The target is a bacterial DUF1398 domain-containing protein.

Target sequence: MFKLTEIDDVLNNLGDHADFATIAKKEADLGVQHFQYDVATGATTYFGENGYLVERRTNGLAVRVAREEDAAAVEQIAKQYIAGQLALADAVKQFAKAGCQAWTANLKRHIVDFSGDEGKIMAAVTF

Starting minibinder sequence: MELKFKGALYSESVNYPNGRFREFIAVPLKFREELEEAIEEFVEDLLKELNVEEYEEEKIRKNLYLIRVGDVEIVVKEIEGIIIVTVER

A model of the two together, with the target as the first chain:
Amino acid sequence: MFKLTEIDDVLNNLGDHADFATIAKKEADLGVQHFQYDVATGATTYFGENGYLVERRTNGLAVRVAREEDAAAVEQIAKQYIAGQLALADAVKQFAKAGCQAWTANLKRHIVDFSGDEGKIMAAVTF
Amino acid sequence: MELKFKGALYSESVNYPNGRFREFIAVPLKFREELEEAIEEFVEDLLKELNVEEYEEEKIRKNLYLIRVGDVEIVVKEIEGIIIVTVER
């Protein structure tokens, strides 16, 4: 199964032009089926076959999430982020302001769900 | 120092050349009480080893809380029926 160091290698070795779909494909090639990014911790949990998982923390990106939820804002930010128009650090700040607590990328279905409190889906974007 | 838990489904640790490390364990929800006790013991051991008098604890949301002991951070998160404990220095 994939190791944390292999995920680190994918993310650390990609150039400035790597988009979401390119990163997702390399992660899927390692055996990742879906992952969830958590805004409050800056951590990503990667899920593989048979309940396998690893967790990776993105240094310096933890941001407190606003209590008020703005689904329209989350959808707009999500479309920009998935399209490669926002860097992760900038997107995370905007997601946090809009009440987005996490997003879950399904690497088989090519869908990313952006969720707020109690896992309520605020927006979904394909890639 | 490592947090070890016999009921963990998975565990992994990485040591970095600069002396930093990251480790996590993934534990089924059925072991929540035992895991909480293990975390309390681990924090007590950290206070002694790091020669630190106090730790900080912060609940971020229902299924997520943090503990800081000196320069060590412990994150406890519940996701998809699993409790993930991450220890980082």

All structures and binding effects described here are computed predictions, not measurements.

## Mutant 1: E58D

E58D, in binder strand 3, leaves predicted binding about the same. Like glutamate, aspartate forms a salt bridge with target Arg64, so the pairing seems to tolerate a shorter acid. A few contacts shift or disappear elsewhere without an evident net cost. The starting design remains the template.

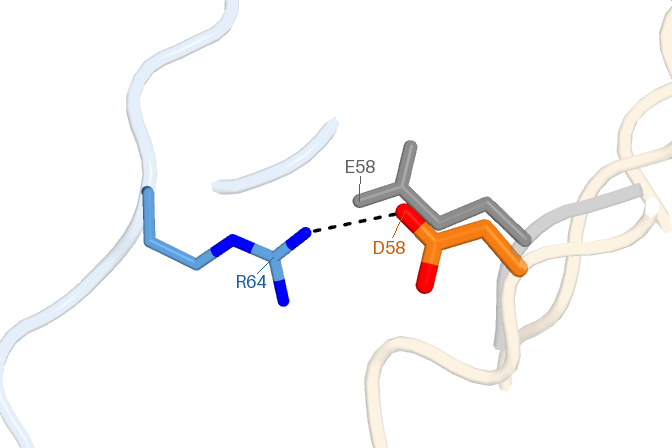
E58D beside target Arg64, with the old side chain in gray, the new one in orange and the target in blue. The close-ups each come from a single predicted structure, whose polar contacts are dashed; a bond that most other predictions lack is treated as absent in the text.

## Mutant 2: E80H

The loop mutation E80H comes out far behind in the prediction. Binder Glu80 hydrogen-bonds to target His34 and rests against target Phe47. The histidine mutant cannot be placed reliably on the target, so loss of those contacts is only a possible explanation.

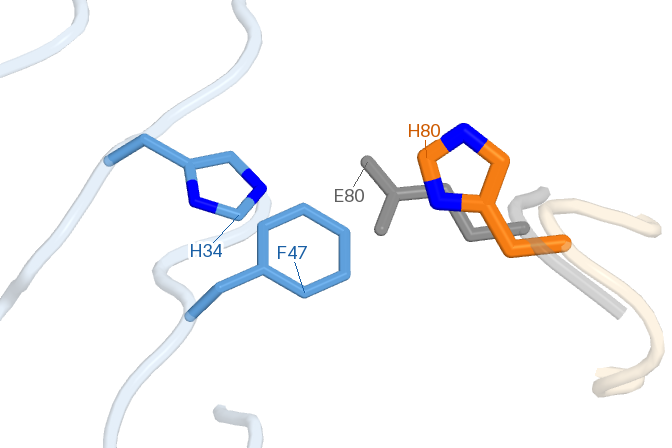
E80H with target His34 and Phe47.

## Mutant 3: E88A

E88A, in strand 6, is predicted to strengthen binding. Binder Glu88 forms a salt bridge with target Arg57, which alanine only grazes, and binder Phe24 gains contact with target Glu55. The contacts do not clearly explain the gain, though the long acid may cost more to accommodate than its ion pair returns. This mutant becomes the template.

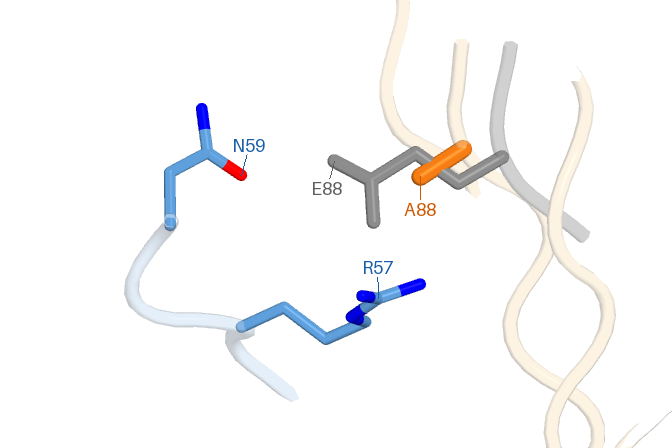
E88A near target Arg57 and Asn59.

## Mutant 4: Y10D

With Y10D in strand 1, predicted binding is essentially unchanged. The tyrosine lies against target Gly51 and Tyr52. Aspartate keeps the Tyr52 contact and hydrogen-bonds to the backbone of target Leu53, perhaps making up for the missing ring. The template keeps Tyr10.

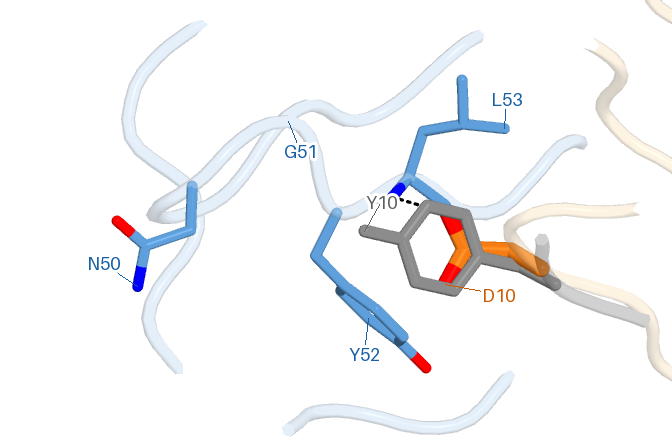
Y10D alongside target Asn50, Gly51, Tyr52 and Leu53.

## Mutant 5: K77S

The strand 5 mutant K77S is expected to be a much weaker binder. Binder Lys77 makes a hydrogen bond to target Thr45 and a salt bridge with target Glu55. Serine, short and neutral, hardly reaches Glu55, and a hydrogen bond gained between binder Thr86 and that glutamate apparently cannot compensate.

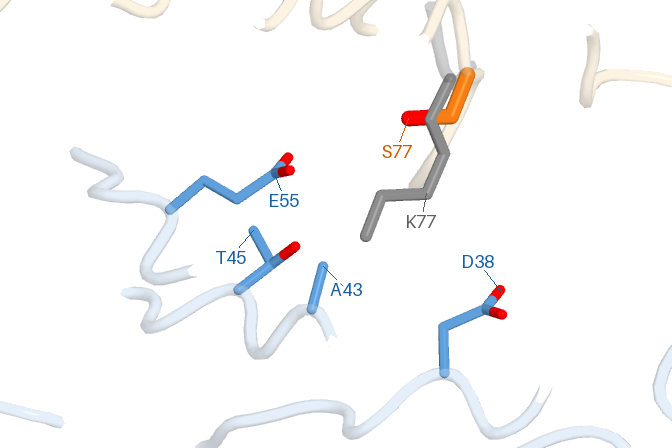
K77S among target Asp38, Ala43, Thr45 and Glu55.

## Mutant 6: E80K

E80K is predicted to weaken binding greatly. Lysine still leans on target Phe47 from the binder loop, but the hydrogen bond to target His34 is gone, as is some packing by binder Tyr10, Ile79 and Ile84. Together with E80H, this suggests that His34 favors a carboxylate partner.

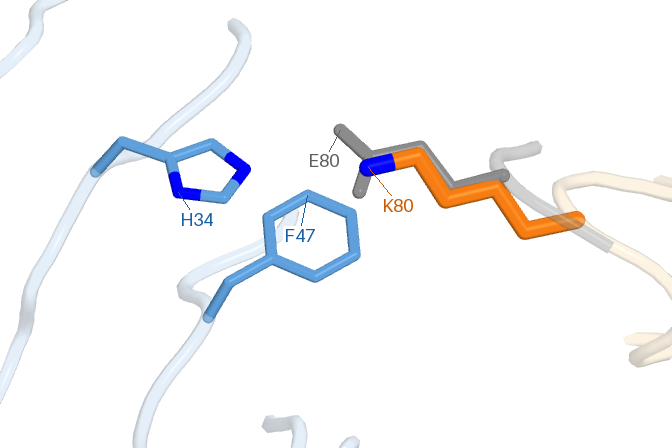
E80K next to target His34 and Phe47.

## Mutant 7: I79H

Predicted binding is reduced by I79H in strand 5. Isoleucine touches target Gln36 and Phe47, whereas histidine retains only Phe47. Binder Arg22 also gains a salt bridge with target Asp8 but comes close to the positive target Arg56. A branched hydrocarbon probably fits this patch better than a polar ring.

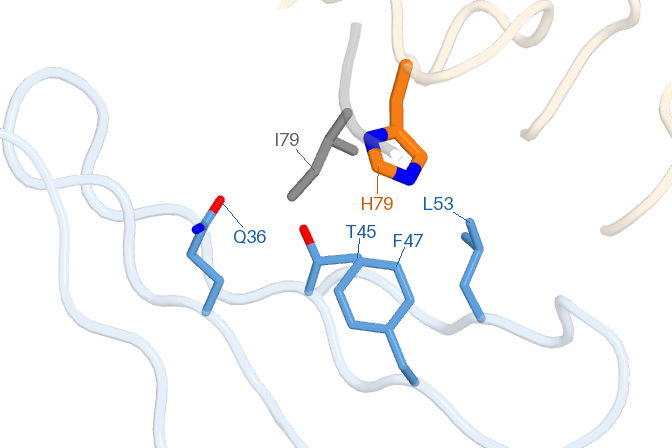
I79H with target Gln36, Thr45, Phe47 and Leu53.

## Mutant 8: E12R

E12R, a charge reversal in strand 1, falls behind the template in the prediction. Binder Glu12 sits against target Lys3 and Leu4 and hydrogen-bonds to the backbone of Leu4 and Thr5. Arginine trades these for a hydrogen bond to target Tyr52. A carboxylate can accept bonds from backbone amides at the start of a helix and arginine cannot, which may explain the loss.

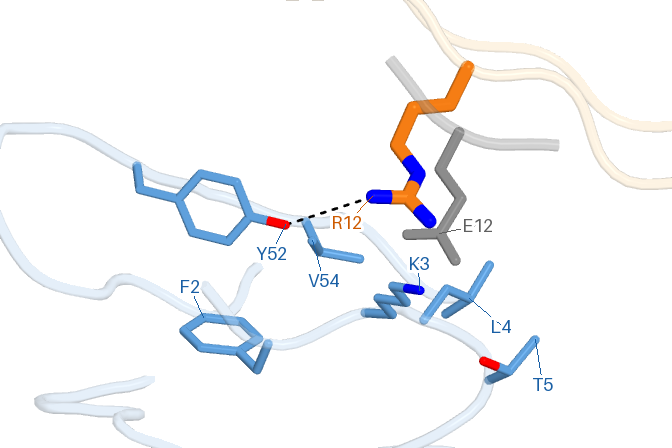
E12R with nearby target residues including Lys3, Leu4, Thr5 and Tyr52.

## Mutant 9: A26E

A26E, in strand 2, is expected to give a weaker binder. Alanine nestles against target Leu53, but glutamate finds no lasting partner. The binder shifts, and its Tyr10 leaves target Gly51 and Tyr52 while its Lys62 meets target Glu118. A larger, charged group probably fits poorly beside the leucine.

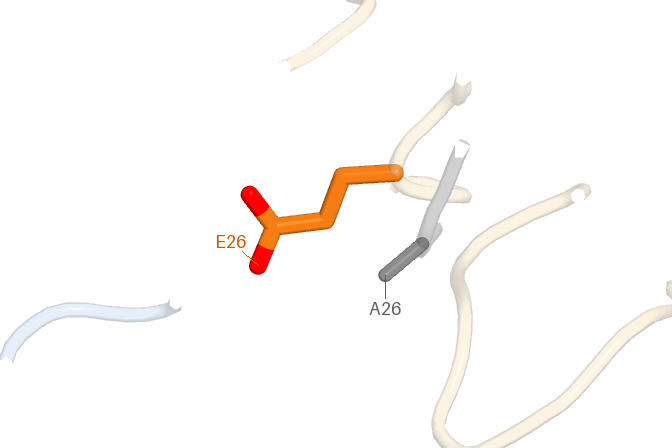
A26E, with the old binder laid onto the new pose and no target residue near enough to draw.

## Mutant 10: F24N

The strand 2 mutation F24N reduces predicted binding. The phenyl ring spans Leu53, Val54 and Glu55 along a target strand. Asparagine instead hydrogen-bonds to the Glu55 backbone, which seems an incomplete substitute for that broad packing.

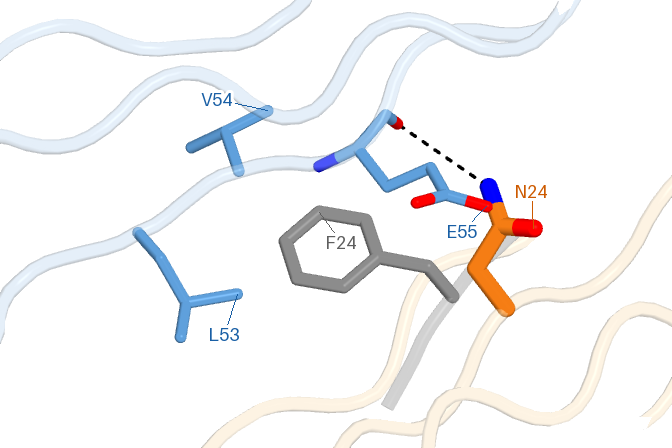
F24N opposite target Leu53, Val54 and Glu55.

## Mutant 11: K77A

Predicted binding drops sharply with K77A. Alanine gives up the lysine's bonds to target Thr45 and Glu55 and makes no persistent contact, while binder Arg22 sits near the like-charged target Arg57. As with K77S, the likely cause is the loss of a positive charge that can reach Glu55.

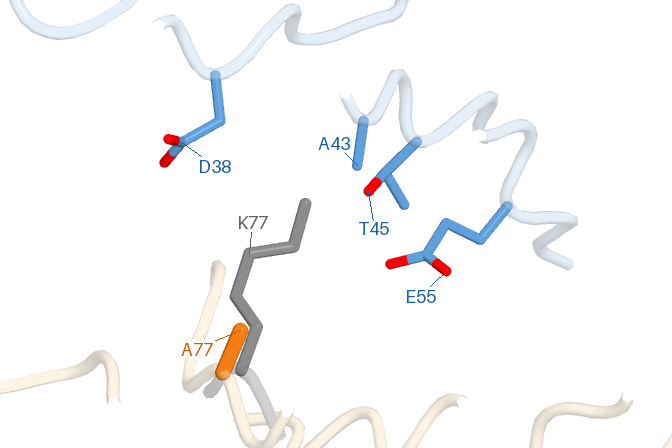
K77A with target Asp38, Ala43, Thr45 and Glu55.

## Mutant 12: T86S

T86S, in strand 6, comes out ahead in the prediction. Threonine rests against target Arg57, and serine keeps this contact while adding a hydrogen bond to it. Binder Val75 also meets target Thr41. Removing the methyl group may give the hydroxyl or the arginine room to settle. The template now carries E88A+T86S.

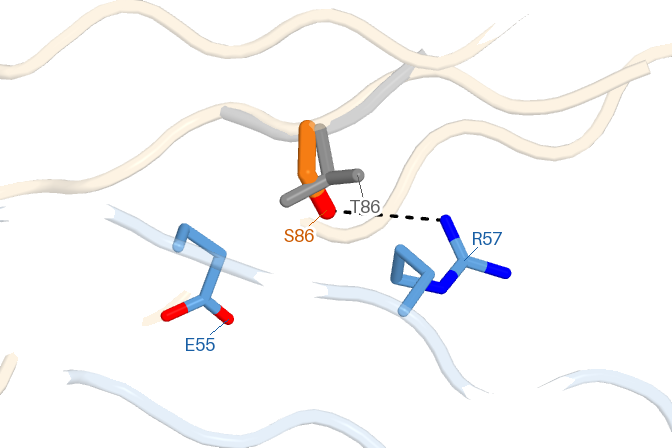
T86S beside target Glu55 and Arg57.

## Mutant 13: F24V

F24V is predicted to weaken binding severely. Where the ring covers target Leu53, Val54 and Glu55, valine only brushes Glu55, and binder Glu12 and Val75 lose packing too. Since asparagine also falls behind, the position appears to need a large, flat surface, with hydrophobicity alone insufficient.

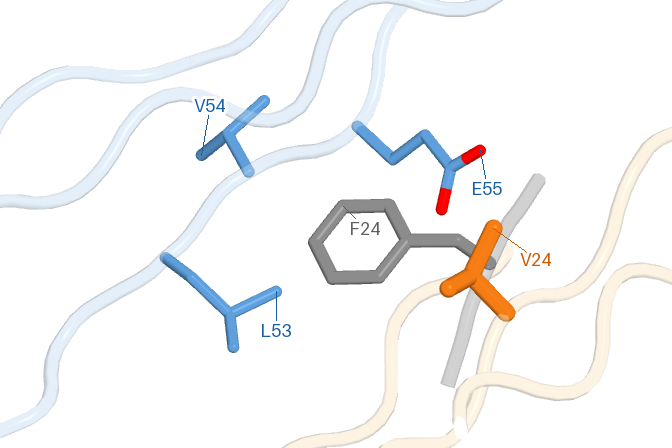
F24V across from target Leu53, Val54 and Glu55.

## Mutant 14: A88L

The A88L mutant is expected to bind more weakly than the template. Alanine scarcely meets target Arg57, whereas leucine presses against both it and target Asn59. However, hydrogen bonds from binder Ser86 to Arg57 and from binder Arg22 to Asn59 disappear. With both leucine and glutamate behind alanine, this site seems to favor a small residue.

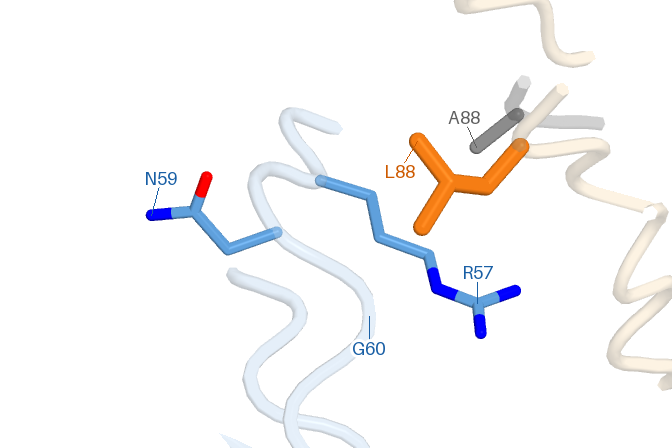
A88L near target Arg57, Asn59 and Gly60.

## Mutant 15: R22F

Predicted binding is improved by R22F in strand 2. The arginine contacts target Arg57 and hydrogen-bonds to target Asn59, while phenylalanine lies against target Leu4, Glu55, Arg56 and Arg57. Wider packing and less positive charge beside the target's arginines plausibly outweigh the loss of the Asn59 bond and of binder Ser86's bond to Arg57. R22F joins the template.

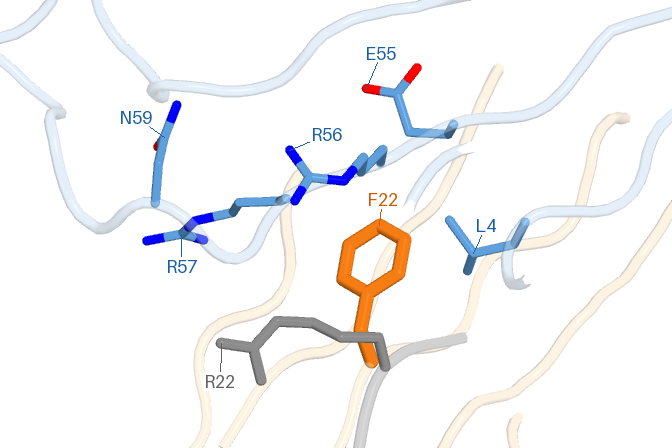
R22F amid target Leu4, Glu55, Arg56, Arg57 and Asn59.

## Mutant 16: I60P

I60P, in strand 3, makes no appreciable difference to predicted binding. Isoleucine only skims target Ala40, and proline has no consistent target contact, so there is probably little to lose here. The template keeps Ile60.

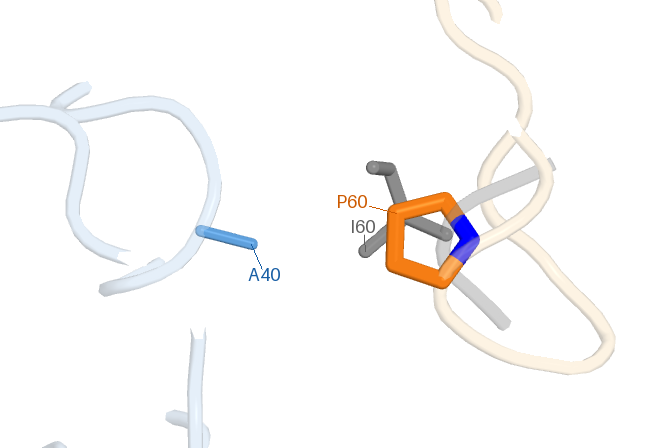
I60P beside target Ala40.

## Mutant 17: S86R

The prediction puts S86R far behind the template. Binder Ser86 no longer has a stable target contact, but arginine in its place brings a positive charge close to target Arg57. Repulsion, perhaps with crowding, is the likely cost, consistent with the preference for serine over threonine.

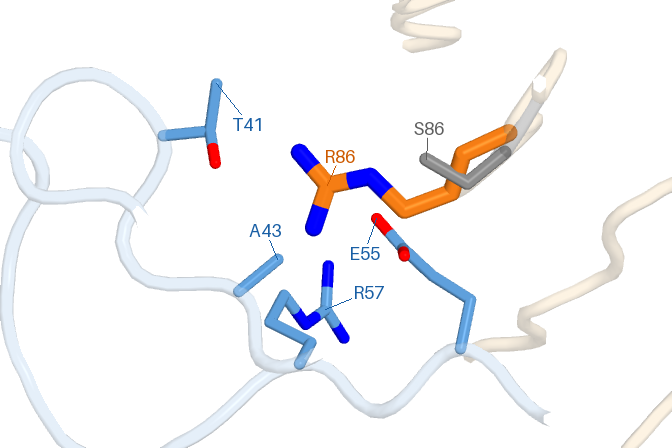
S86R with target Thr41, Ala43, Glu55 and Arg57.

## Overall design and target preferences

The best design of the series is E88A+T86S+R22F, which comes out far ahead of the start in the prediction and has a confidently modelled interface.

Final sequence: MELKFKGALYSESVNYPNGRFFEFIAVPLKFREELEEAIEEFVEDLLKELNVEEYEEEKIRKNLYLIRVGDVEIVVKEIEGIIIVSVAR

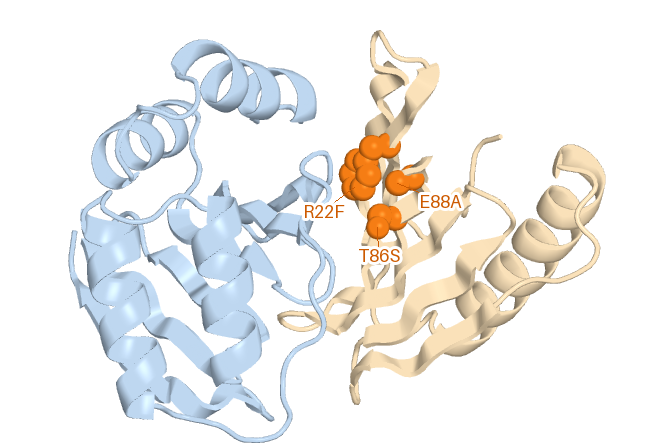
The final complex, with the target in pale blue, the binder in pale orange and the side chains that differ from the start as orange spheres.

The predictions favor broad nonpolar coverage of the target from Leu53 to Arg57. Binder Phe22 and Phe24 supply aromatic rings, while the small Ala26 and the unvaried Ile82 and Ile84 gather around target Leu53. An aliphatic residue at binder position 79 suits target Gln36 and Phe47.

Around this packing, they favor specific polar partners: binder Lys77 for target Thr45 and Glu55, binder Glu80 for target His34, and binder Glu12 for the target backbone at Leu4. Either acid serves at binder position 58, and positions 10 and 60 tolerate the substitutions tried.

Near target Arg57, small side chains are favored at binder positions 86 and 88. The binder changes that the predictions argue against are positive charge at 22 or 86, bulk at 88, shortening Lys77 or Phe24, replacing the acid at 12 or 80, and putting polar groups at 26 or 79.